# Side-chain replacements in an Fv against 8-oxo-dGTP diphosphatase

A loop tyrosine, approached by both antibody chains, marks this site on 8-oxo-dGTP diphosphatase from Candidatus Roizmanbacteria. Nearby runs a helix that mixes leucines with charged residues.

Target: MLDKYHIVLAVGAFIVDREKRLLIVKKSPQEKIDGGLWTIPGGKVDPNEPIIDALLRETLEEVNLKIKPVRWIGEDVFESSGYFYHAQHFLCKAYQCNVTLEKNLTDYHWLKKSEVEKFEFPVNIKKRILEIL

Starting Fv: VH: QVQLVQSGAEVKKPGASVKVSCKASGYTYLRPIMHWVRQAPGQGLEWMGYIFLTSDYAKYHQNFKDRVTMTRDTSISTAYMELSRLRSDDTAVYYCARQGLPFDFFDFFSYWGQGTTVTVSS VL: DIVMSQSPSSLSASVGDRVTITCKSSQSLLYDFIGKNALAWYQQKPGKSPKLLIYWADKLESGVPDRFSGSGSGTDFTLTISSLQPEDFATYYCQQSLTPVTFGQGTKLEIK

The predicted pose of the binder on its target:
Amino acid sequence: MLDKYHIVLAVGAFIVDREKRLLIVKKSPQEKIDGGLWTIPGGKVDPNEPIIDALLRETLEEVNLKIKPVRWIGEDVFESSGYFYHAQHFLCKAYQCNVTLEKNLTDYHWLKKSEVEKFEFPVNIKKRILEIL
Amino acid sequence: QVQLVQSGAEVKKPGASVKVSCKASGYTYLRPIMHWVRQAPGQGLEWMGYIFLTSDYAKYHQNFKDRVTMTRDTSISTAYMELSRLRSDDTAVYYCARQGLPFDFFDFFSYWGQGTTVTVSS
Amino acid sequence: DIVMSQSPSSLSASVGDRVTITCKSSQSLLYDFIGKNALAWYQQKPGKSPKLLIYWADKLESGVPDRFSGSGSGTDFTLTISSLQPEDFATYYCQQSLTPVTFGQGTKLEIK
Repeated sequence: MLDKYHIVLAVGAFIVDREKRLLIVKKSPQEKIDGGLWTIPGGKVDPNEPIIDALLRETLEEVNLKIKPVRWIGEDVFESSGYFYHAQHFLCKAYQCNVTLEKNLTDYHWLKKSEVEKFEFPVNIKKRILEIL
Repeated sequence: QVQLVQSGAEVKKPGASVKVSCKASGYTYLRPIMHWVRQAPGQGLEWMGYIFLTSDYAKYHQNFKDRVTMTRDTSISTAYMELSRLRSDDTAVYYCARQGLPFDFFDFFSYWGQGTTVTVSS
Repeated sequence: DIVMSQSPSSLSASVGDRVTITCKSSQSLLYDFIGKNALAWYQQKPGKSPKLLIYWADKLESGVPDRFSGSGSGTDFTLTISSLQPEDFATYYCQQSLTPVTFGQGTKLEIK
């Protein structure tokens, strides 16, 4: 019974700058899930890793930013490849705006509300972007 | 009282490796990053990199990237820095260091280990 | 790397003197969003680990005497000791924390 479902805890960072722009990143087209789409920084929580520590680590790893978590904004629950994902999303403030991408991300942009329709996002991510901006 | 206690002095030959340990003790929540800084005799401080104590994520300064490995063992609250292919100019005191402020992610080091002297001589 | 340049490399002073040490960065250290500079000052005595004196360019670390002060913004920063004491004989380092860390080359302060 305990092995019926594999649960993955994940975090997502909705990072805003002082001009209320949101950081979005583009996945490599070679990625199996959502390849070539725009999304927010995030990733899996490691075993014995507190959620906030994972949030800080993922943003340093993926975009090389120091951030301050402001508040929890919600959870997305979905199934992919036999795994049940529980993604915890946080509103965060950037301390700096200079982005350095890890290799599996191909681009970044500081998104204004007026630009949302110019980019292609996963549906759940777009919904939350519209709620934040 | 947070304390960072490092392993003892080491004497090595060129081409060898050294692994320095840093054990954290004391009852206080600190941000989960351990930094490593070295100081050659008569010289300034040189940042080497950091590691997250709650994961395997590490970032190294480009000057050490191909020779340094940072690891941790959370069961004994210990971080490790290993430097390979040692040269005479790796002779230095090696420090571990941590920030003291909770909830902020800034690298201002309130806590330092006592230092580990590594001597590399032929 | 952000280059941190300290001046002077060394100086001699008498007890009671006002001492200033400068630090210049190759890039602005100002976090505009919070209005604070990512700059710290450390004291190191021979054979000892560095000790944090000043963080955020002008904030005094707990337990540090108030004769120490920090000032500056952007690329130009100063550490001041208002009335030098015998125990202030040490080497002083500035440090930036924007990307991730670099230190100045140090300033050796000798007491006459």

Every structure and outcome here is a computed view of the interface, not a laboratory measurement. HC and LC mark the binder's heavy and light chains, each numbered sequentially rather than by an antibody scheme.

At the start, CDR-H1 and CDR-H2 face the target helix around D53 and R57, while CDR-H3 and CDR-L1 meet at target Y95.

## Round 1: HC D104G

HC D104, in CDR-H3, only grazes target Y95. With glycine in its place, predicted binding falls sharply, and the aspartate stays. The variant has no reliable placement on the target. So slight a contact hardly explains this, though glycine may loosen the loop as well as removing a charge.

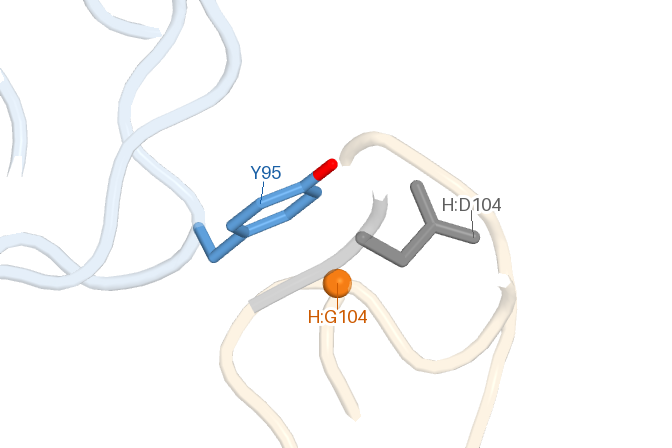
HC D104G overlaid on the earlier design's pose near target Y95, with the old side chain gray, the new residue orange and the target blue. These views use one predicted model apiece and draw its polar contacts as dashes; the text counts only contacts that most of the models share.

## Round 2: LC Y31N

LC Y31, in CDR-L1, lies against target Y95 and Q96. Applied to the best design so far, asparagine strongly disfavors modelled binding. Its contacts are uncertain, but a small amide probably cannot cover the surface that the ring does.

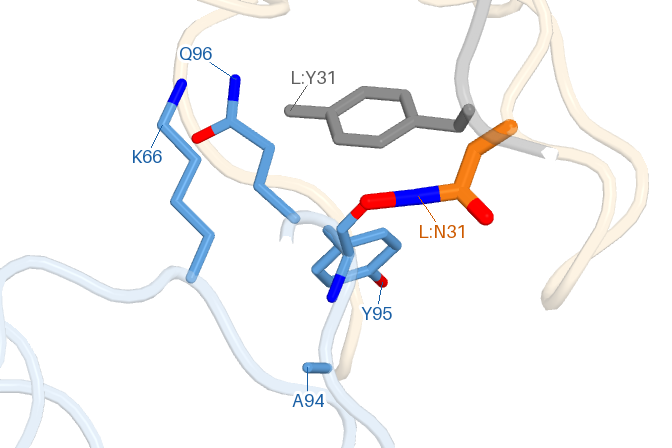
LC Y31N with target K66, A94, Y95 and Q96.

## Round 3: LC D32E

Next door, LC D32 brushes target R18. If it becomes glutamate, the Fv is expected to bind worse. No dependable pose emerges. Since the charge is unchanged, the extra methylene may suit this loop poorly.

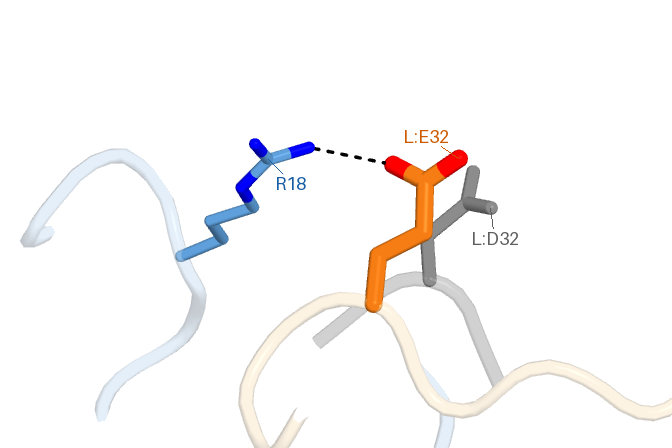
LC D32E beside target R18.

## Round 4: HC Y57H

HC Y57, in CDR-H2, rests on R57 and E61 of the target helix. Histidine here seems highly unfavorable to predicted binding. The complex is left ill-defined, perhaps because the smaller, more polar ring spans those long side chains less well.

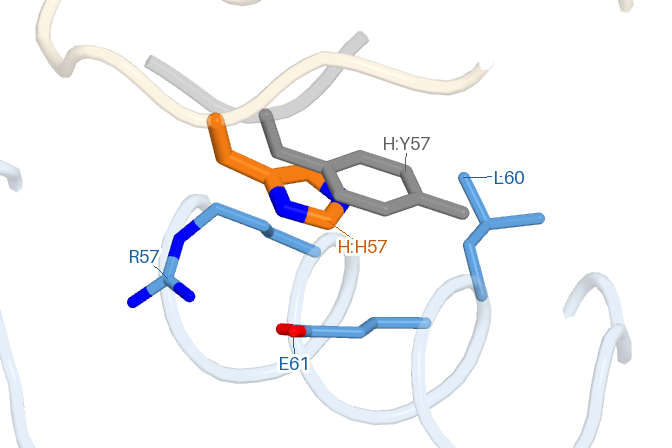
HC Y57H with target R57, L60 and E61.

## Round 5: LC Y31F

This replacement strips the hydroxyl from the ring lying on target Y95 and Q96. The variant behaves as a compromised binder in the prediction, though less so than LC Y31N. Its pose is uncertain, but the comparison suggests that both ring and hydroxyl contribute.

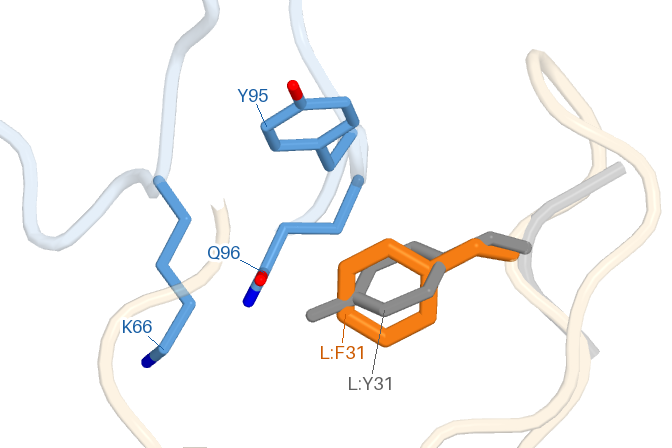
LC Y31F with target K66, Y95 and Q96.

## Round 6: LC Y31H

Histidine offers target Y95 and Q96 a smaller ring that can still hydrogen-bond. The variant is predicted to bind far worse, so the starting Fv remains the best design so far. With no trustworthy contacts to inspect, I suspect the position needs tyrosine's size as well as its polar tip.

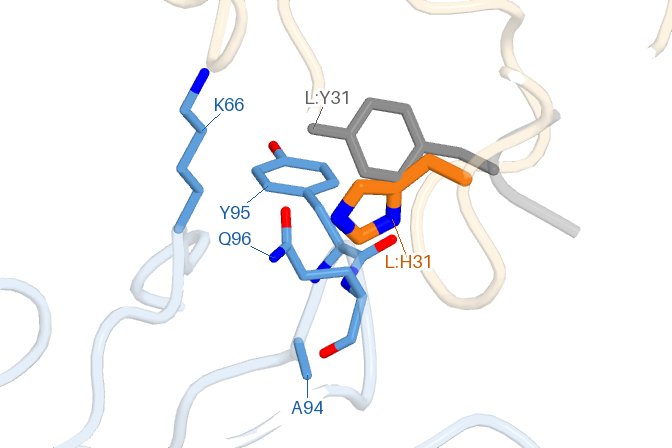
LC Y31H overlaid on the earlier design's pose, with target K66, A94, Y95 and Q96.

## Round 7: LC F33Q

LC F33, in CDR-L1, sits against target D17, R18 and K93. With glutamine in place, predicted binding rises, and the replacement is carried forward.

LC Q33 still meets target D17 and R18, and trades K93 for the stretch from A94 to C97. It hydrogen-bonds to the backbone of target R18, while its own backbone pairs with that of target Y95. A flexible amide probably suits this polar patch because it can satisfy backbone groups that a phenyl ring cannot.

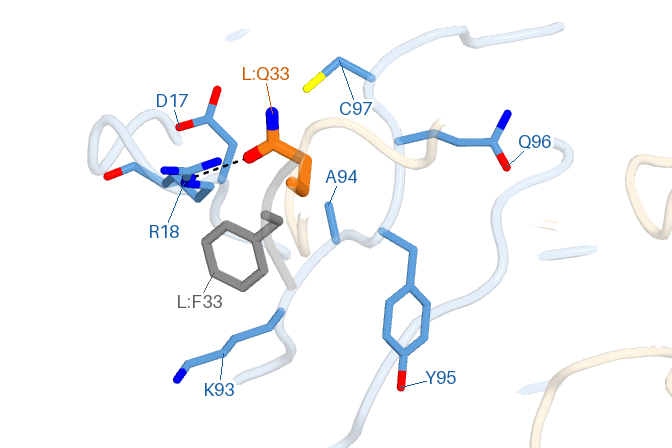
LC F33Q among target D17, R18 and K93 through C97.

## Round 8: LC Q33M

Methionine has roughly glutamine's reach, without the amide that engages the backbone of target R18. Applied to the best design so far, it disfavors computed binding. LC M33 touches target D17, A94 and Y95, but the hydrogen bonds are gone. Their loss likely outweighs a new contact between HC F103 and target I52.

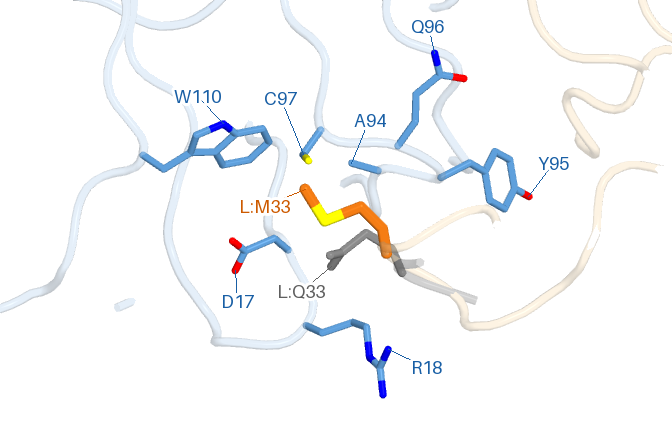
LC Q33M with target D17, R18, A94 through C97, and W110.

## Round 9: LC Q33Y

LC Q33 lies between target R18 and the Y95 loop. If tyrosine replaces it, the Fv is expected to bind much worse. The variant cannot be placed with confidence. A rigid ring, even with a hydroxyl, probably cannot reproduce glutamine's hydrogen-bond geometry.

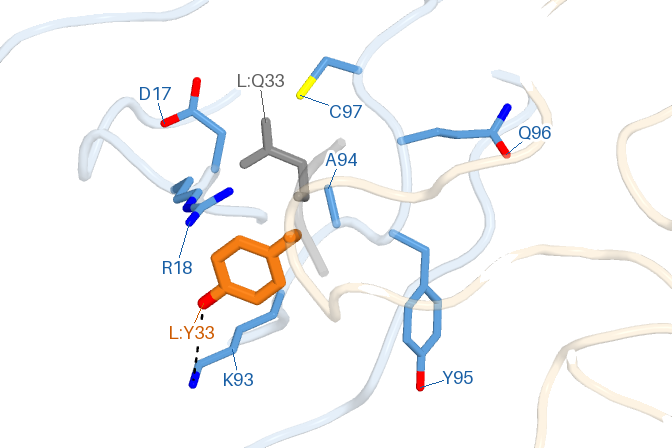
LC Q33Y among target D17, R18 and K93 through C97.

## Round 10: LC I34L

LC I34, also in CDR-L1, leans on target Y95. Its isomer leucine appears strongly unfavorable to modelled binding. The new contacts are unresolved, but branching close to the backbone may matter for loop shape or for the fit against the ring.

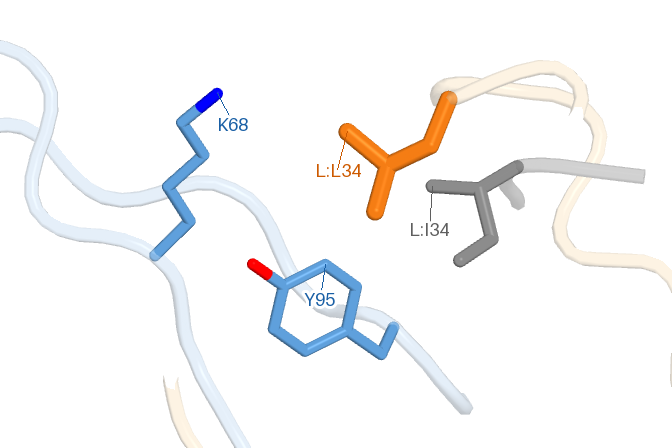
LC I34L with target K68 and Y95.

## Round 11: HC F52D

HC F52, in CDR-H2, covers target R57 and L60. The aspartate variant is modelled as a severely compromised binder. No convincing complex forms. Although a carboxylate could in principle pair with the arginine, losing nonpolar cover over the leucine probably costs more.

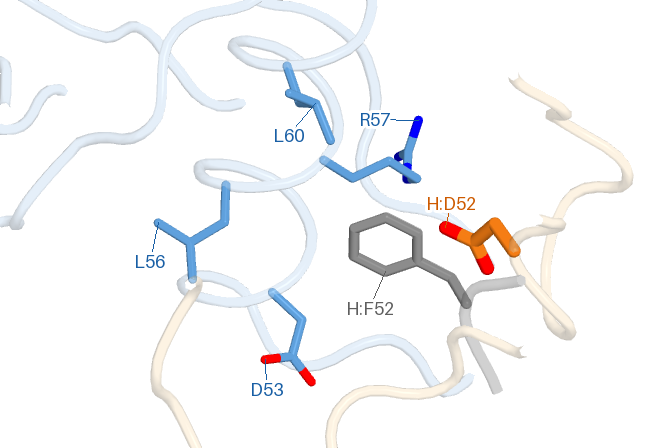
HC F52D with target D53, L56, R57 and L60.

## Round 12: HC Y50M

HC Y50, in CDR-H2, makes only glancing contact with target L60. The methionine variant is predicted to bind far worse. Its pose is unreliable, and the old contact does not explain the drop. The ring may brace neighbouring binder residues.

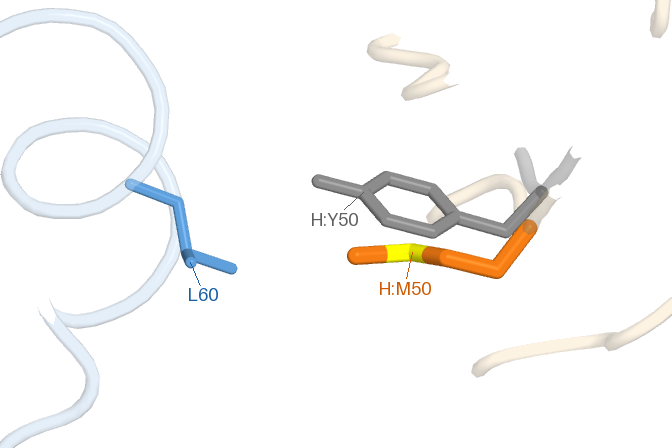
HC Y50M beside target L60.

## Round 13: LC I34R

This replacement puts a long, charged side chain where isoleucine meets target Y95. With arginine in place, computed binding falls steeply. No clear binding mode remains. Together with leucine, this suggests a need for a compact, beta-branched hydrophobe.

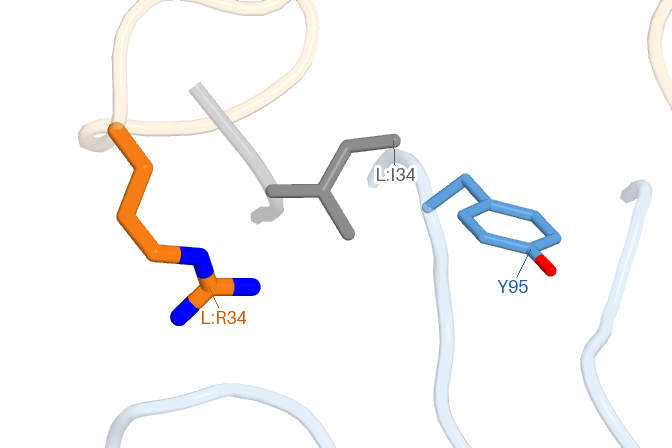
LC I34R overlaid on the earlier design's pose, beside target Y95.

## Round 14: HC S55R

HC S55, in CDR-H2, sits against target D46. Applied to the best design so far, arginine heavily disfavors predicted binding. The geometry is too uncertain to show a salt bridge, and there may simply be too little room for the larger side chain.

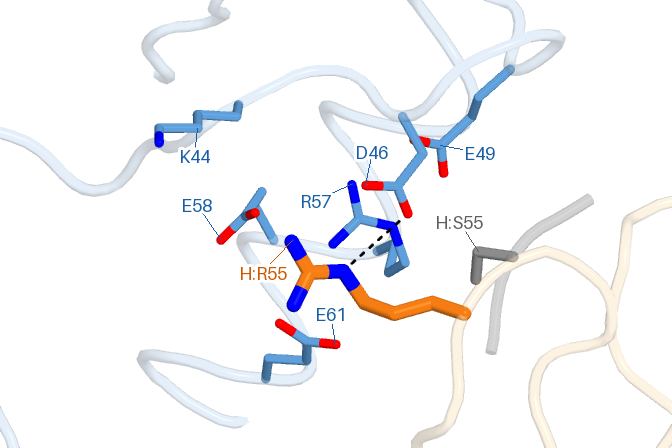
HC S55R with target K44, D46, E49, R57, E58 and E61.

## Round 15: LC Q33D

LC Q33 touches target D17 and bonds to the backbones of R18 and Y95. If it becomes aspartate, the Fv is expected to bind far worse, so glutamine stays. The variant has no settled pose. Aspartate is shorter, lacks the amide's donor and may be repelled by target D17.

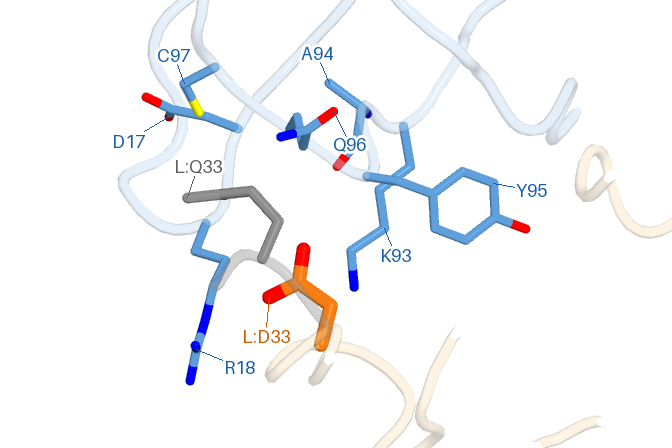
LC Q33D among target D17, R18 and K93 through C97.

## Round 16: HC R31H

HC R31, in CDR-H1, forms a salt bridge with target D53 and touches L56. Histidine here seems favorable to predicted binding, and it joins LC F33Q in the best design so far.

HC H31 keeps the leucine contact and gives up the salt bridge. Elsewhere, HC T54 now meets target D53, HC F103 reaches target I52, and HC D104 forms a salt bridge with target K68. The shorter side chain may let the heavy chain settle into a better overall fit.

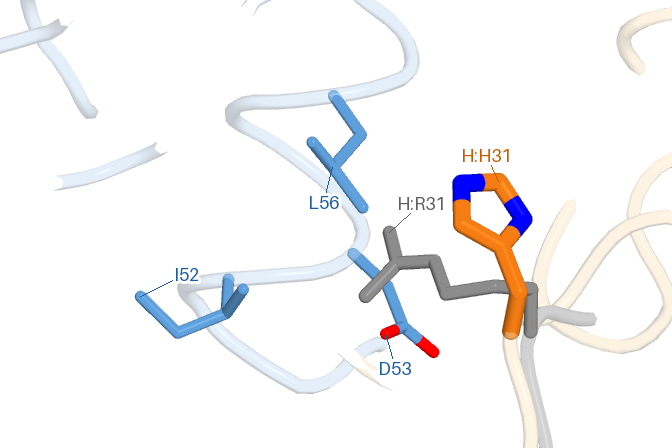
HC R31H with target I52, D53 and L56.

## Round 17: HC F106T

HC F106, in CDR-H3, touches target Y95 in the starting Fv but now rests on K66. The threonine variant behaves as an improved binder in the prediction and is kept. HC T106 only skims target K66, and HC F103 loses target I52, so the contacts do not explain the gain. Removing bulk may ease the loop's fit.

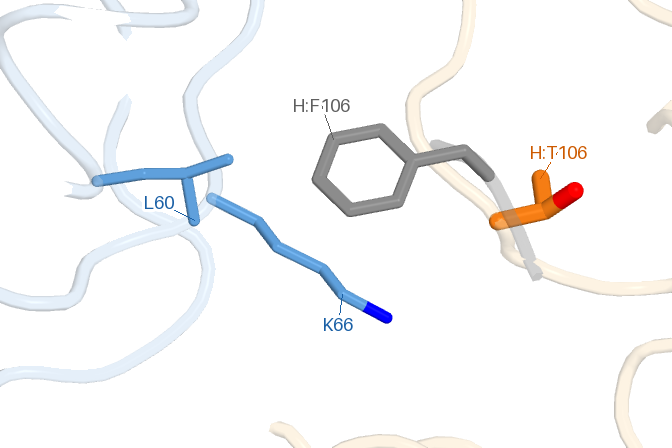
HC F106T with target L60 and K66.

## The design with LC F33Q + HC R31H + HC F106T

The best design overall carries these three replacements and is predicted to bind far better than the start, with a confidently modelled interface.

Final Fv: VH: QVQLVQSGAEVKKPGASVKVSCKASGYTYLHPIMHWVRQAPGQGLEWMGYIFLTSDYAKYHQNFKDRVTMTRDTSISTAYMELSRLRSDDTAVYYCARQGLPFDFTDFFSYWGQGTTVTVSS VL: DIVMSQSPSSLSASVGDRVTITCKSSQSLLYDQIGKNALAWYQQKPGKSPKLLIYWADKLESGVPDRFSGSGSGTDFTLTISSLQPEDFATYYCQQSLTPVTFGQGTKLEIK

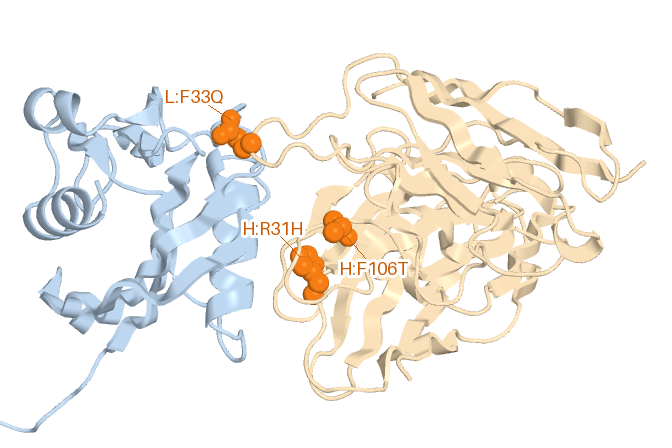
The whole final complex, target pale blue and binder pale orange, with the side chains of LC F33Q + HC R31H + HC F106T as orange spheres.

## What this target wants

Around target Y95, the predictions favor close packing combined with backbone hydrogen bonds. LC Q33 supplies a neutral amide long enough to reach target R18, and LC I34 a beta-branched hydrophobe. LC Y31 lays its ring on the loop and hydrogen-bonds to target K66, while HC F105 spans target L60, K66 and Y95.

Along the helix, they favor large aromatics: HC F52 over target L56, R57 and L60, and HC Y57 over target R57 and E61. The smaller HC P32 and HC T54 meet target D53. Carboxylates answer the lysines, with HC D104 pairing with target K68 and HC D107 with target K66.

The predictions prefer histidine to arginine at HC 31 and threonine to phenylalanine at HC 106, so a salt bridge or ring is not always worth keeping. They argue against shrinking LC Y31, HC F52 or HC Y57, and against aromatic, nonpolar or acidic substitutes for LC Q33. They also disfavor arginine at LC 34 or HC 55. Finally, they favor retaining HC Y50, HC D104 and LC D32, whose faint starting contacts do not make them free to change.